Editing a minibinder against an Oscillospiraceae helix-turn-helix protein

The target is a helix-turn-helix protein from Oscillospiraceae, possibly a single domain of it.

Target sequence: MSNKISEENERYMQNLLCNIRLLRLEAGLSVKEMANIVGMEESLLLRLEAGEQADEFDSGHIFRYCHYFHVHPNELFGGWPIRRNAPPEP

Starting binder, 88 residues: MKENSLIFSMSEKDRLPEGKYLDLIFEVGPDGKLALVEVKISDDDGEEEEASDEVLERAAEAFDELVDDEDFSDEKFIDEVLKIIKEA

In silico complex, binder last:
Amino acid sequence: MSNKISEENERYMQNLLCNIRLLRLEAGLSVKEMANIVGMEESLLLRLEAGEQADEFDSGHIFRYCHYFHVHPNELFGGWPIRRNAPPEP
Amino acid sequence: MKENSLIFSMSEKDRLPEGKYLDLIFEVGPDGKLALVEVKISDDDGEEEEASDEVLERAAEAFDELVDDEDFSDEKFIDEVLKIIKEA
Repeated sequence: MSNKISEENERYMQNLLCNIRLLRLEAGLSVKEMANIVGMEESLLLRLEAGEQADEFDSGHIFRYCHYFHVHPNELFGGWPIRRNAPPEP
Repeated sequence: MKENSLIFSMSEKDRLPEGKYLDLIFEVGPDGKLALVEVKISDDDGEEEEASDEVLERAAEAFDELVDDEDFSDEKFIDEVLKIIKEA
């Protein structure tokens, strides 16, 4: 069956969680500071950075990461490091 | 047959008339790209109204354009969607 699609979605989700953690660490921000910036509770961010999926994590949070770090949302689903420059060349 | 879609959503209440909610649903496709796939207006009476195909198509195009902009924000996108709905 389509086990490959489920594995791709899990990979995209794990990439997202890893990337938001690595963005925070690269910027030298505490979990509390990052949670305040994106408008989530610190306990939620701690769970997300531990690799735990949570229904409370929504696209508004994702867009606030993108806004703060000047990254495209699609880059959050890819591997680290994240490109922060112009769109990919043809 | 499958719920293999990776879905994220958000709702907007503060920019709508009292008792109305805008719901926006995004999907991560097989190419790893986030795309808007559903626009709904709900009210406190429990009535849901899915946006027309035209509104959804225009909102999805607007998302793709705005998200490439360095100034992108969820507030700007919400404002644009509400404008599209009003114009329709």

The site is mostly helical and includes target N9, Y12, M13, S59, F63, R64, H72, N74 and F77. All structures and binding outcomes here are computed, not measured. Each mutant is made from the parent sequence, the best design so far. Edited positions are always the binder's.

1. The edits are L to N at position 34, F to L at 63 and E to L at 70. Binder L34 lies against target F63 and F77, binder F63 meets target F63, and E70 grazes target H70. In silico, affinity declines sharply relative to the parent sequence. No reliable pose emerges. A polar amide may suit the aromatic patch poorly, though no edit is isolated.

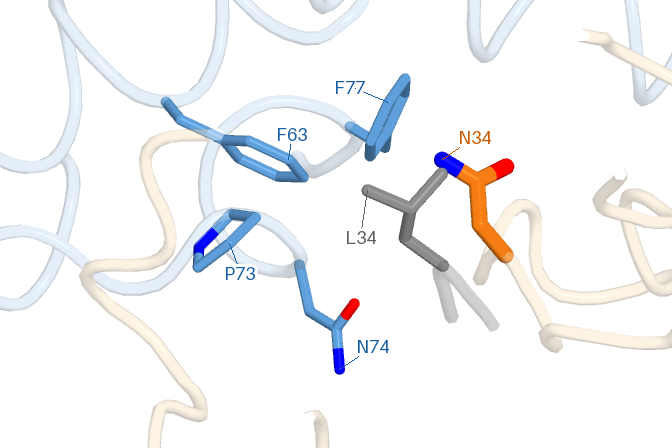
L to N at 34, overlaid on the parent pose near target F63 and F77, with the old side chain gray, the new orange and target residues blue. The close-ups each come from a single predicted structure, whose polar contacts are dashed; the description keeps to bonds found in a majority of the models.

2. The edits are F to I at position 72 and D to E at 74. Both old residues contact target F63, and D74 forms a salt bridge with target R64. Against the parent sequence, predicted binding is a tie. I72 adds target C66 and E74 keeps the bridge, so retaining hydrophobicity and charge appears sufficient. The parent stays.

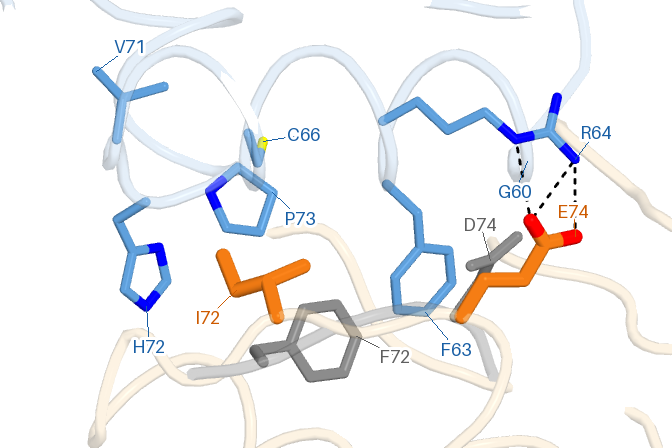
F to I at 72 and D to E at 74, with target F63, R64 and C66.

3. The edits are N to F at position 4 and L to A at 34. N4 touches target I5 and makes a backbone hydrogen bond to target N9; L34 meets target F63 and F77. As a result, predicted affinity decreases steeply. The complex cannot be placed with confidence. Alanine may leave a cavity, but F4 could also contribute.

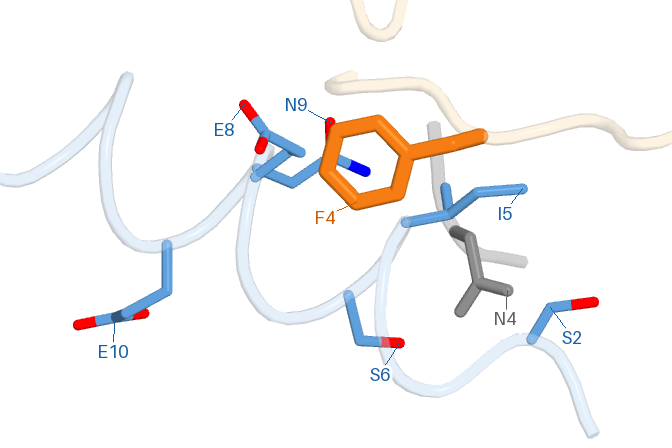
N to F at 4, overlaid on the parent pose near target I5 and N9.

4. The edits are K to Y at position 33 and F to M at 63, which contact target N74 and F63 respectively. Once they are in the sequence, affinity is expected to be lower. Both contacts persist, leaving the loss unexplained, although methionine gives up a ring-to-ring pairing.

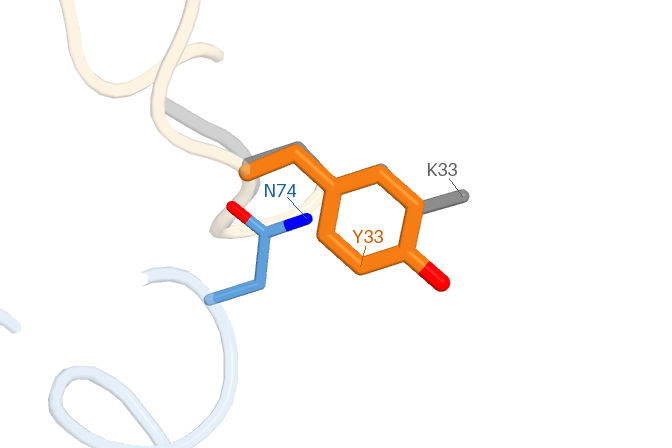
K to Y at 33, with target N74.

5. The edits are F to H at position 8 and V to A at 67. F8 sits among target M13, L16, S59, I62 and F77, and V67 rests on target H72 and P73. The mutant is predicted to be strongly affinity-reducing. Its pose is uncertain. A polar ring in a greasy pocket and a shortened side chain could each be costly.

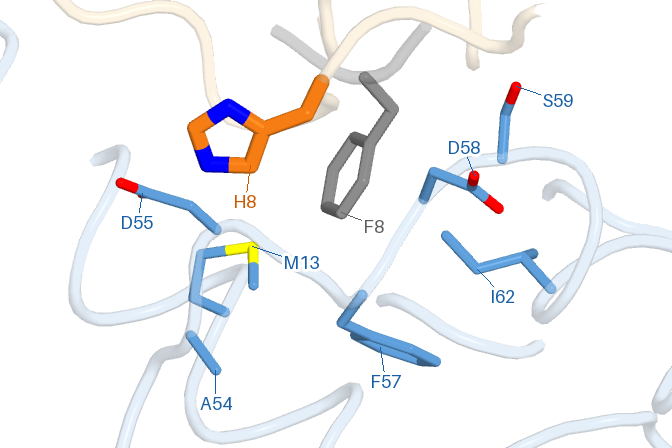
F to H at 8, with target M13, S59 and I62.

6. The edits are M to Q at position 10, D to Y at 31 and G to V at 32. M10 contacts target G60 and F63, D31 skims target Y12, and the G32 backbone hydrogen-bonds to that tyrosine. In silico, affinity falls far below the parent's. There is no dependable pose. Valine may strain a backbone shape that glycine allows, but the edits are not separated.

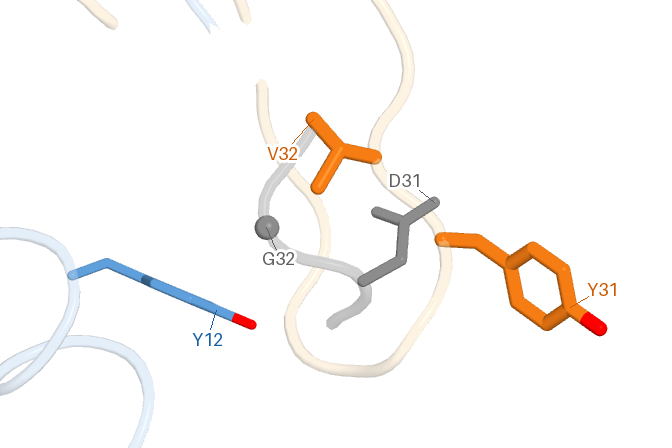
G to V at 32 and D to Y at 31, overlaid on the parent pose near target Y12.

7. The edits are N to H at position 4 and G to V at 29. N4 contacts target I5 and N9, while G29 brushes target Y12. The predicted comparison with the parent sequence is about even. H4 loses target I5 but keeps the N9 bond, which as a backbone interaction need not require asparagine. V29 remains peripheral, and binder L6 leaves target Y12. Neither edit is kept.

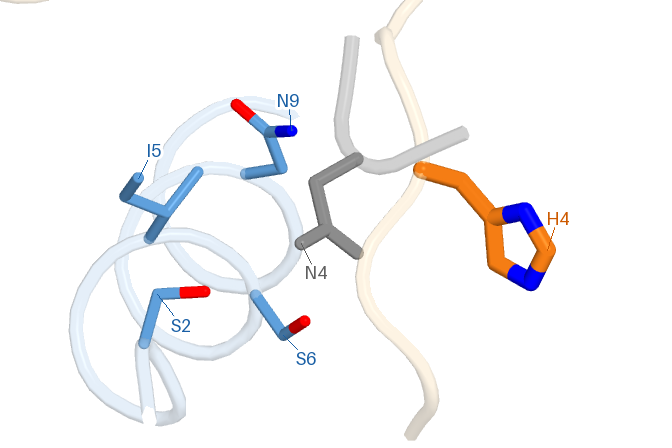
N to H at 4, with target I5 and N9.

8. The edits are S to G at position 5 and M to Q at 10. S5 hardly reaches target N9, and M10 lies against target G60 and F63. As a result, predicted affinity increases. Q10 hydrogen-bonds to target S59 and the G60 backbone, while G5 stays marginal. Those bonds plausibly explain the gain, though glycine may help, and mutant 6 probably suffered from its other edits. This becomes the parent sequence.

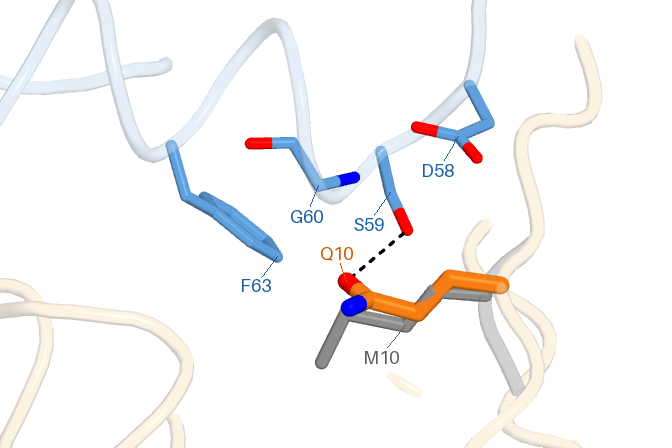
M to Q at 10, with target S59, G60 and F63.

9. The edits are L to Q at position 6, F to N at 26 and D to N at 31. L6 contacts target N9, Y12 and M13, F26 covers target S59 and F63, and D31 grazes target Y12. With these in place, affinity is expected to be much lower. No trustworthy pose is found, probably because two hydrophobic contacts turn polar together.

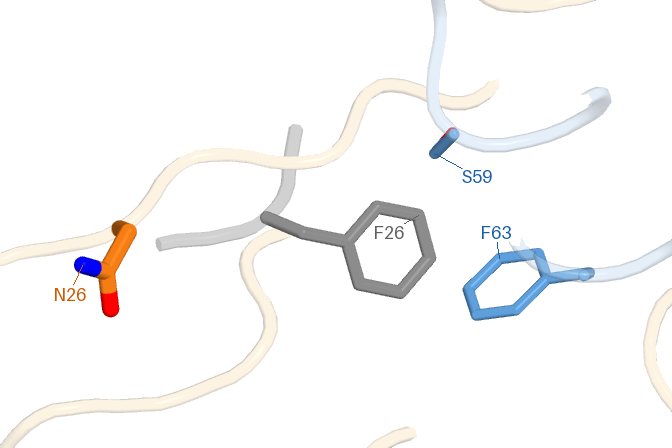
F to N at 26, overlaid on the parent pose near target S59 and F63.

10. The edits are L to F at position 34 and F to Y at 63. Both old residues meet target F63, and L34 also meets target F77. The mutant is classed as affinity-neutral in prediction. F34 additionally reaches target I62 and P73, and Y63 keeps its partner, but binder D68 loses its hydrogen bond to target H72. Gains and losses may cancel. The parent stays.

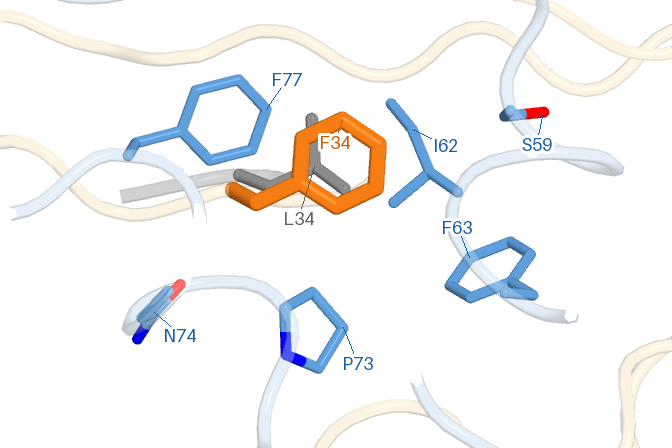
L to F at 34, with target I62, F63, P73 and F77.

11. The edits are G to M at position 5, Q to S at 10 and K to Q at 33. G5 skims target N9, Q10 bonds to target S59 and G60, and K33 touches target N74. In silico, affinity declines greatly relative to the parent sequence. The pose is unreliable. Serine may be too short to replace glutamine, although the other edits could matter.

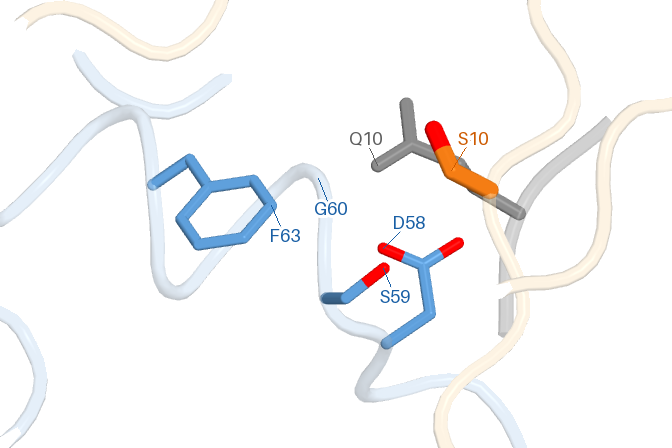
Q to S at 10, with target S59 and G60.

12. The edits are D to E at positions 53 and 64, helix residues without lasting target contact. Against the parent sequence, modelled binding is a tie. Both glutamates keep the charge and stay clear of the target, which likely explains the result. Neither is kept.

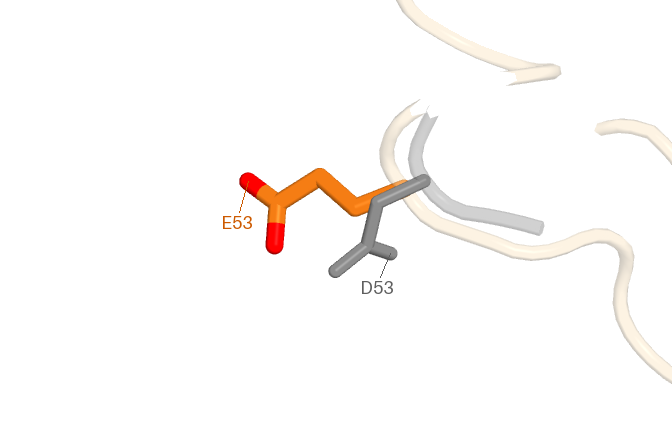
D to E at 53, with no target residue close enough to draw.

13. The edits are Q to A at position 10 and G to V at 29. Q10 hydrogen-bonds to target S59 and G60, and G29 brushes target Y12. As a result, predicted affinity decreases sharply. A10 scarcely reaches either partner, while V29 stays peripheral. Since mutant 7 tolerates V29, losing the glutamine is the likelier cause.

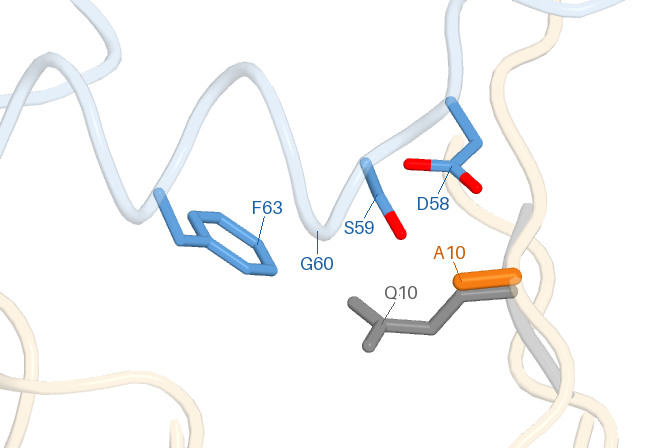
Q to A at 10, with target S59 and G60.

14. The edits are E to L at position 3 and D to T at 74. E3 grazes target I5, while D74 touches target F63 and pairs with R64. Once these are in, affinity is expected to be far lower. The binder shifts: L3 lands on target S59 and I62, binder L6 leaves target Y12 and M13, and T74 makes no salt bridge. Either the lost charge or a competing hydrophobic contact could drive this.

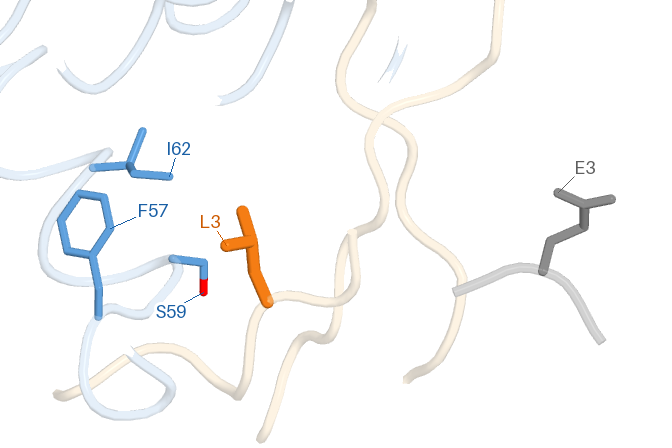
E to L at 3, with the old binder overlaid on the new pose near target S59 and I62.

15. The edits are F to H at position 63 and D to Y at 68. Binder F63 meets target F63, and D68 hydrogen-bonds to target H72. The mutant is predicted to be affinity-reducing. H63 keeps its partner, Y68 rests on target H72 without the bond, and binder D74 loses target F63. The more polar ring or the missing bond may be responsible.

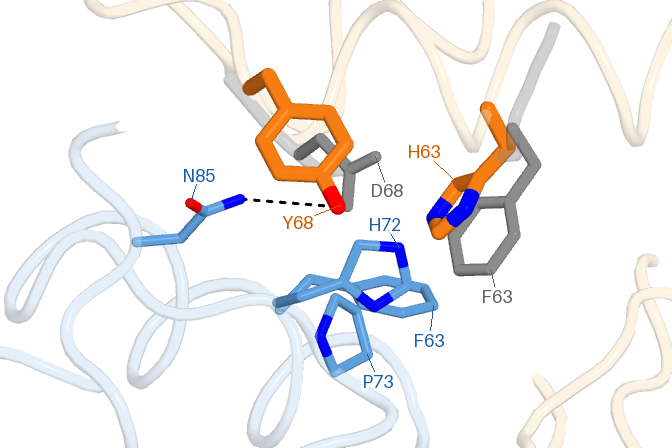
D to Y at 68 and F to H at 63, with the old binder overlaid on the new pose near target F63 and H72.

16. The edits are L to F at position 34, D to N at 43 and D to E at 74. L34 contacts target F63 and F77, D43 has no steady partner, and D74 pairs with target R64. In silico, affinity is on par with the parent sequence. F34 again adds target I62 and P73, and E74 keeps the bridge. Leucine apparently fills this patch well enough, and the parent stays.

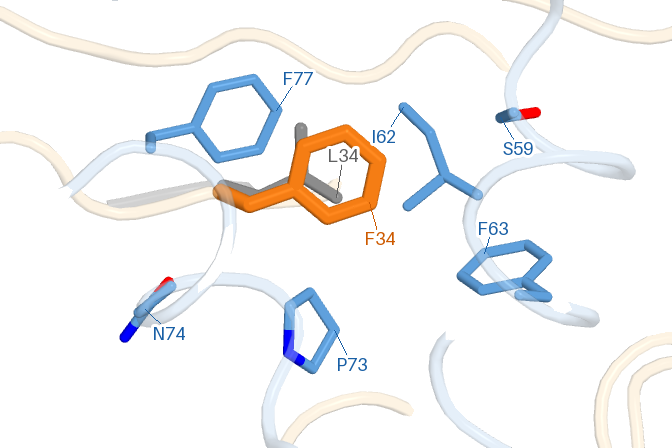
L to F at 34, with target I62, F63, P73 and F77.

17. The edits are L to V at position 6 and P to I at 30. L6 contacts target N9, Y12 and M13, and the P30 backbone bonds to target Y12. Predicted binding gives the advantage to the parent sequence. I30 retains its bond, but V6 touches only target N9, suggesting that valine is too short.

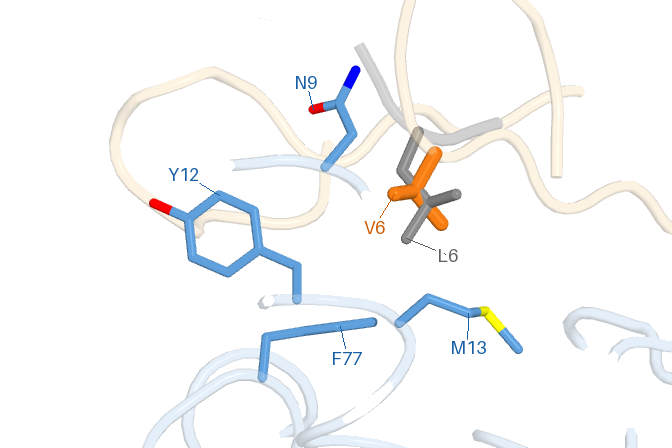
L to V at 6, with target N9, Y12 and M13.

18. The edits are M to L at position 1, K to R at 20 and F to Y at 63. The first two residues have no lasting target contact, and the third meets target F63. As a result, predicted affinity increases. The contacts are unchanged and do not explain the gain. Y63 also appears in the neutral mutant 10, so it cannot take sole credit. All three edits are kept.

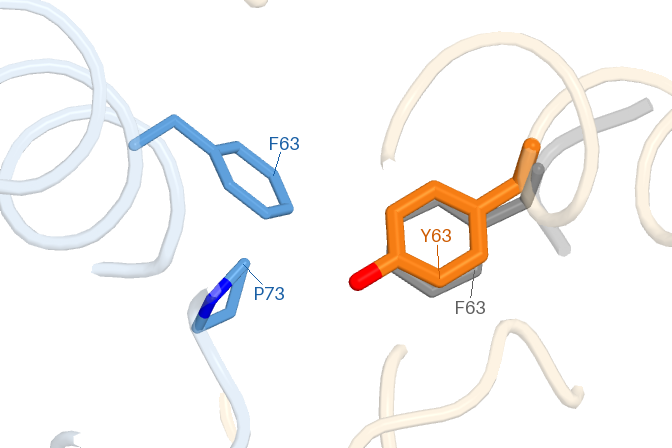
F to Y at 63, with target F63 and P73.

Mutant 18 is the best design overall, with a confidently modelled interface and far better predicted binding than the start. It carries L1, G5, Q10, R20 and Y63.

Final sequence: LKENGLIFSQSEKDRLPEGRYLDLIFEVGPDGKLALVEVKISDDDGEEEEASDEVLERAAEAYDELVDDEDFSDEKFIDEVLKIIKEA

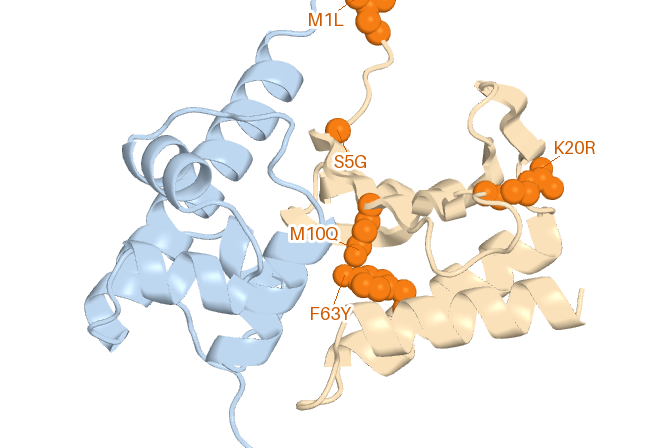
The final complex, with the target pale blue, the binder pale orange and side chains that differ from the start as orange spheres.

Most edits come in groups, so individual preferences are inferred. The predictions favor large hydrophobic side chains on the binder's strands: L6 against target Y12 and M13, F8 among target M13, L16, I62 and F77, and F26 and L or F at 34 against target F63. That target ring also favors F or Y at binder position 63. Binder S9 pairs its backbone with target S59, and Q at position 10 is favored beside it, reaching target S59 and G60. D or E at binder 74 complements target R64. The predictions weigh against small or polar replacements at the hydrophobic positions, short side chains at 10, loss of the acid at 74, and bulk at binder 31 and 32.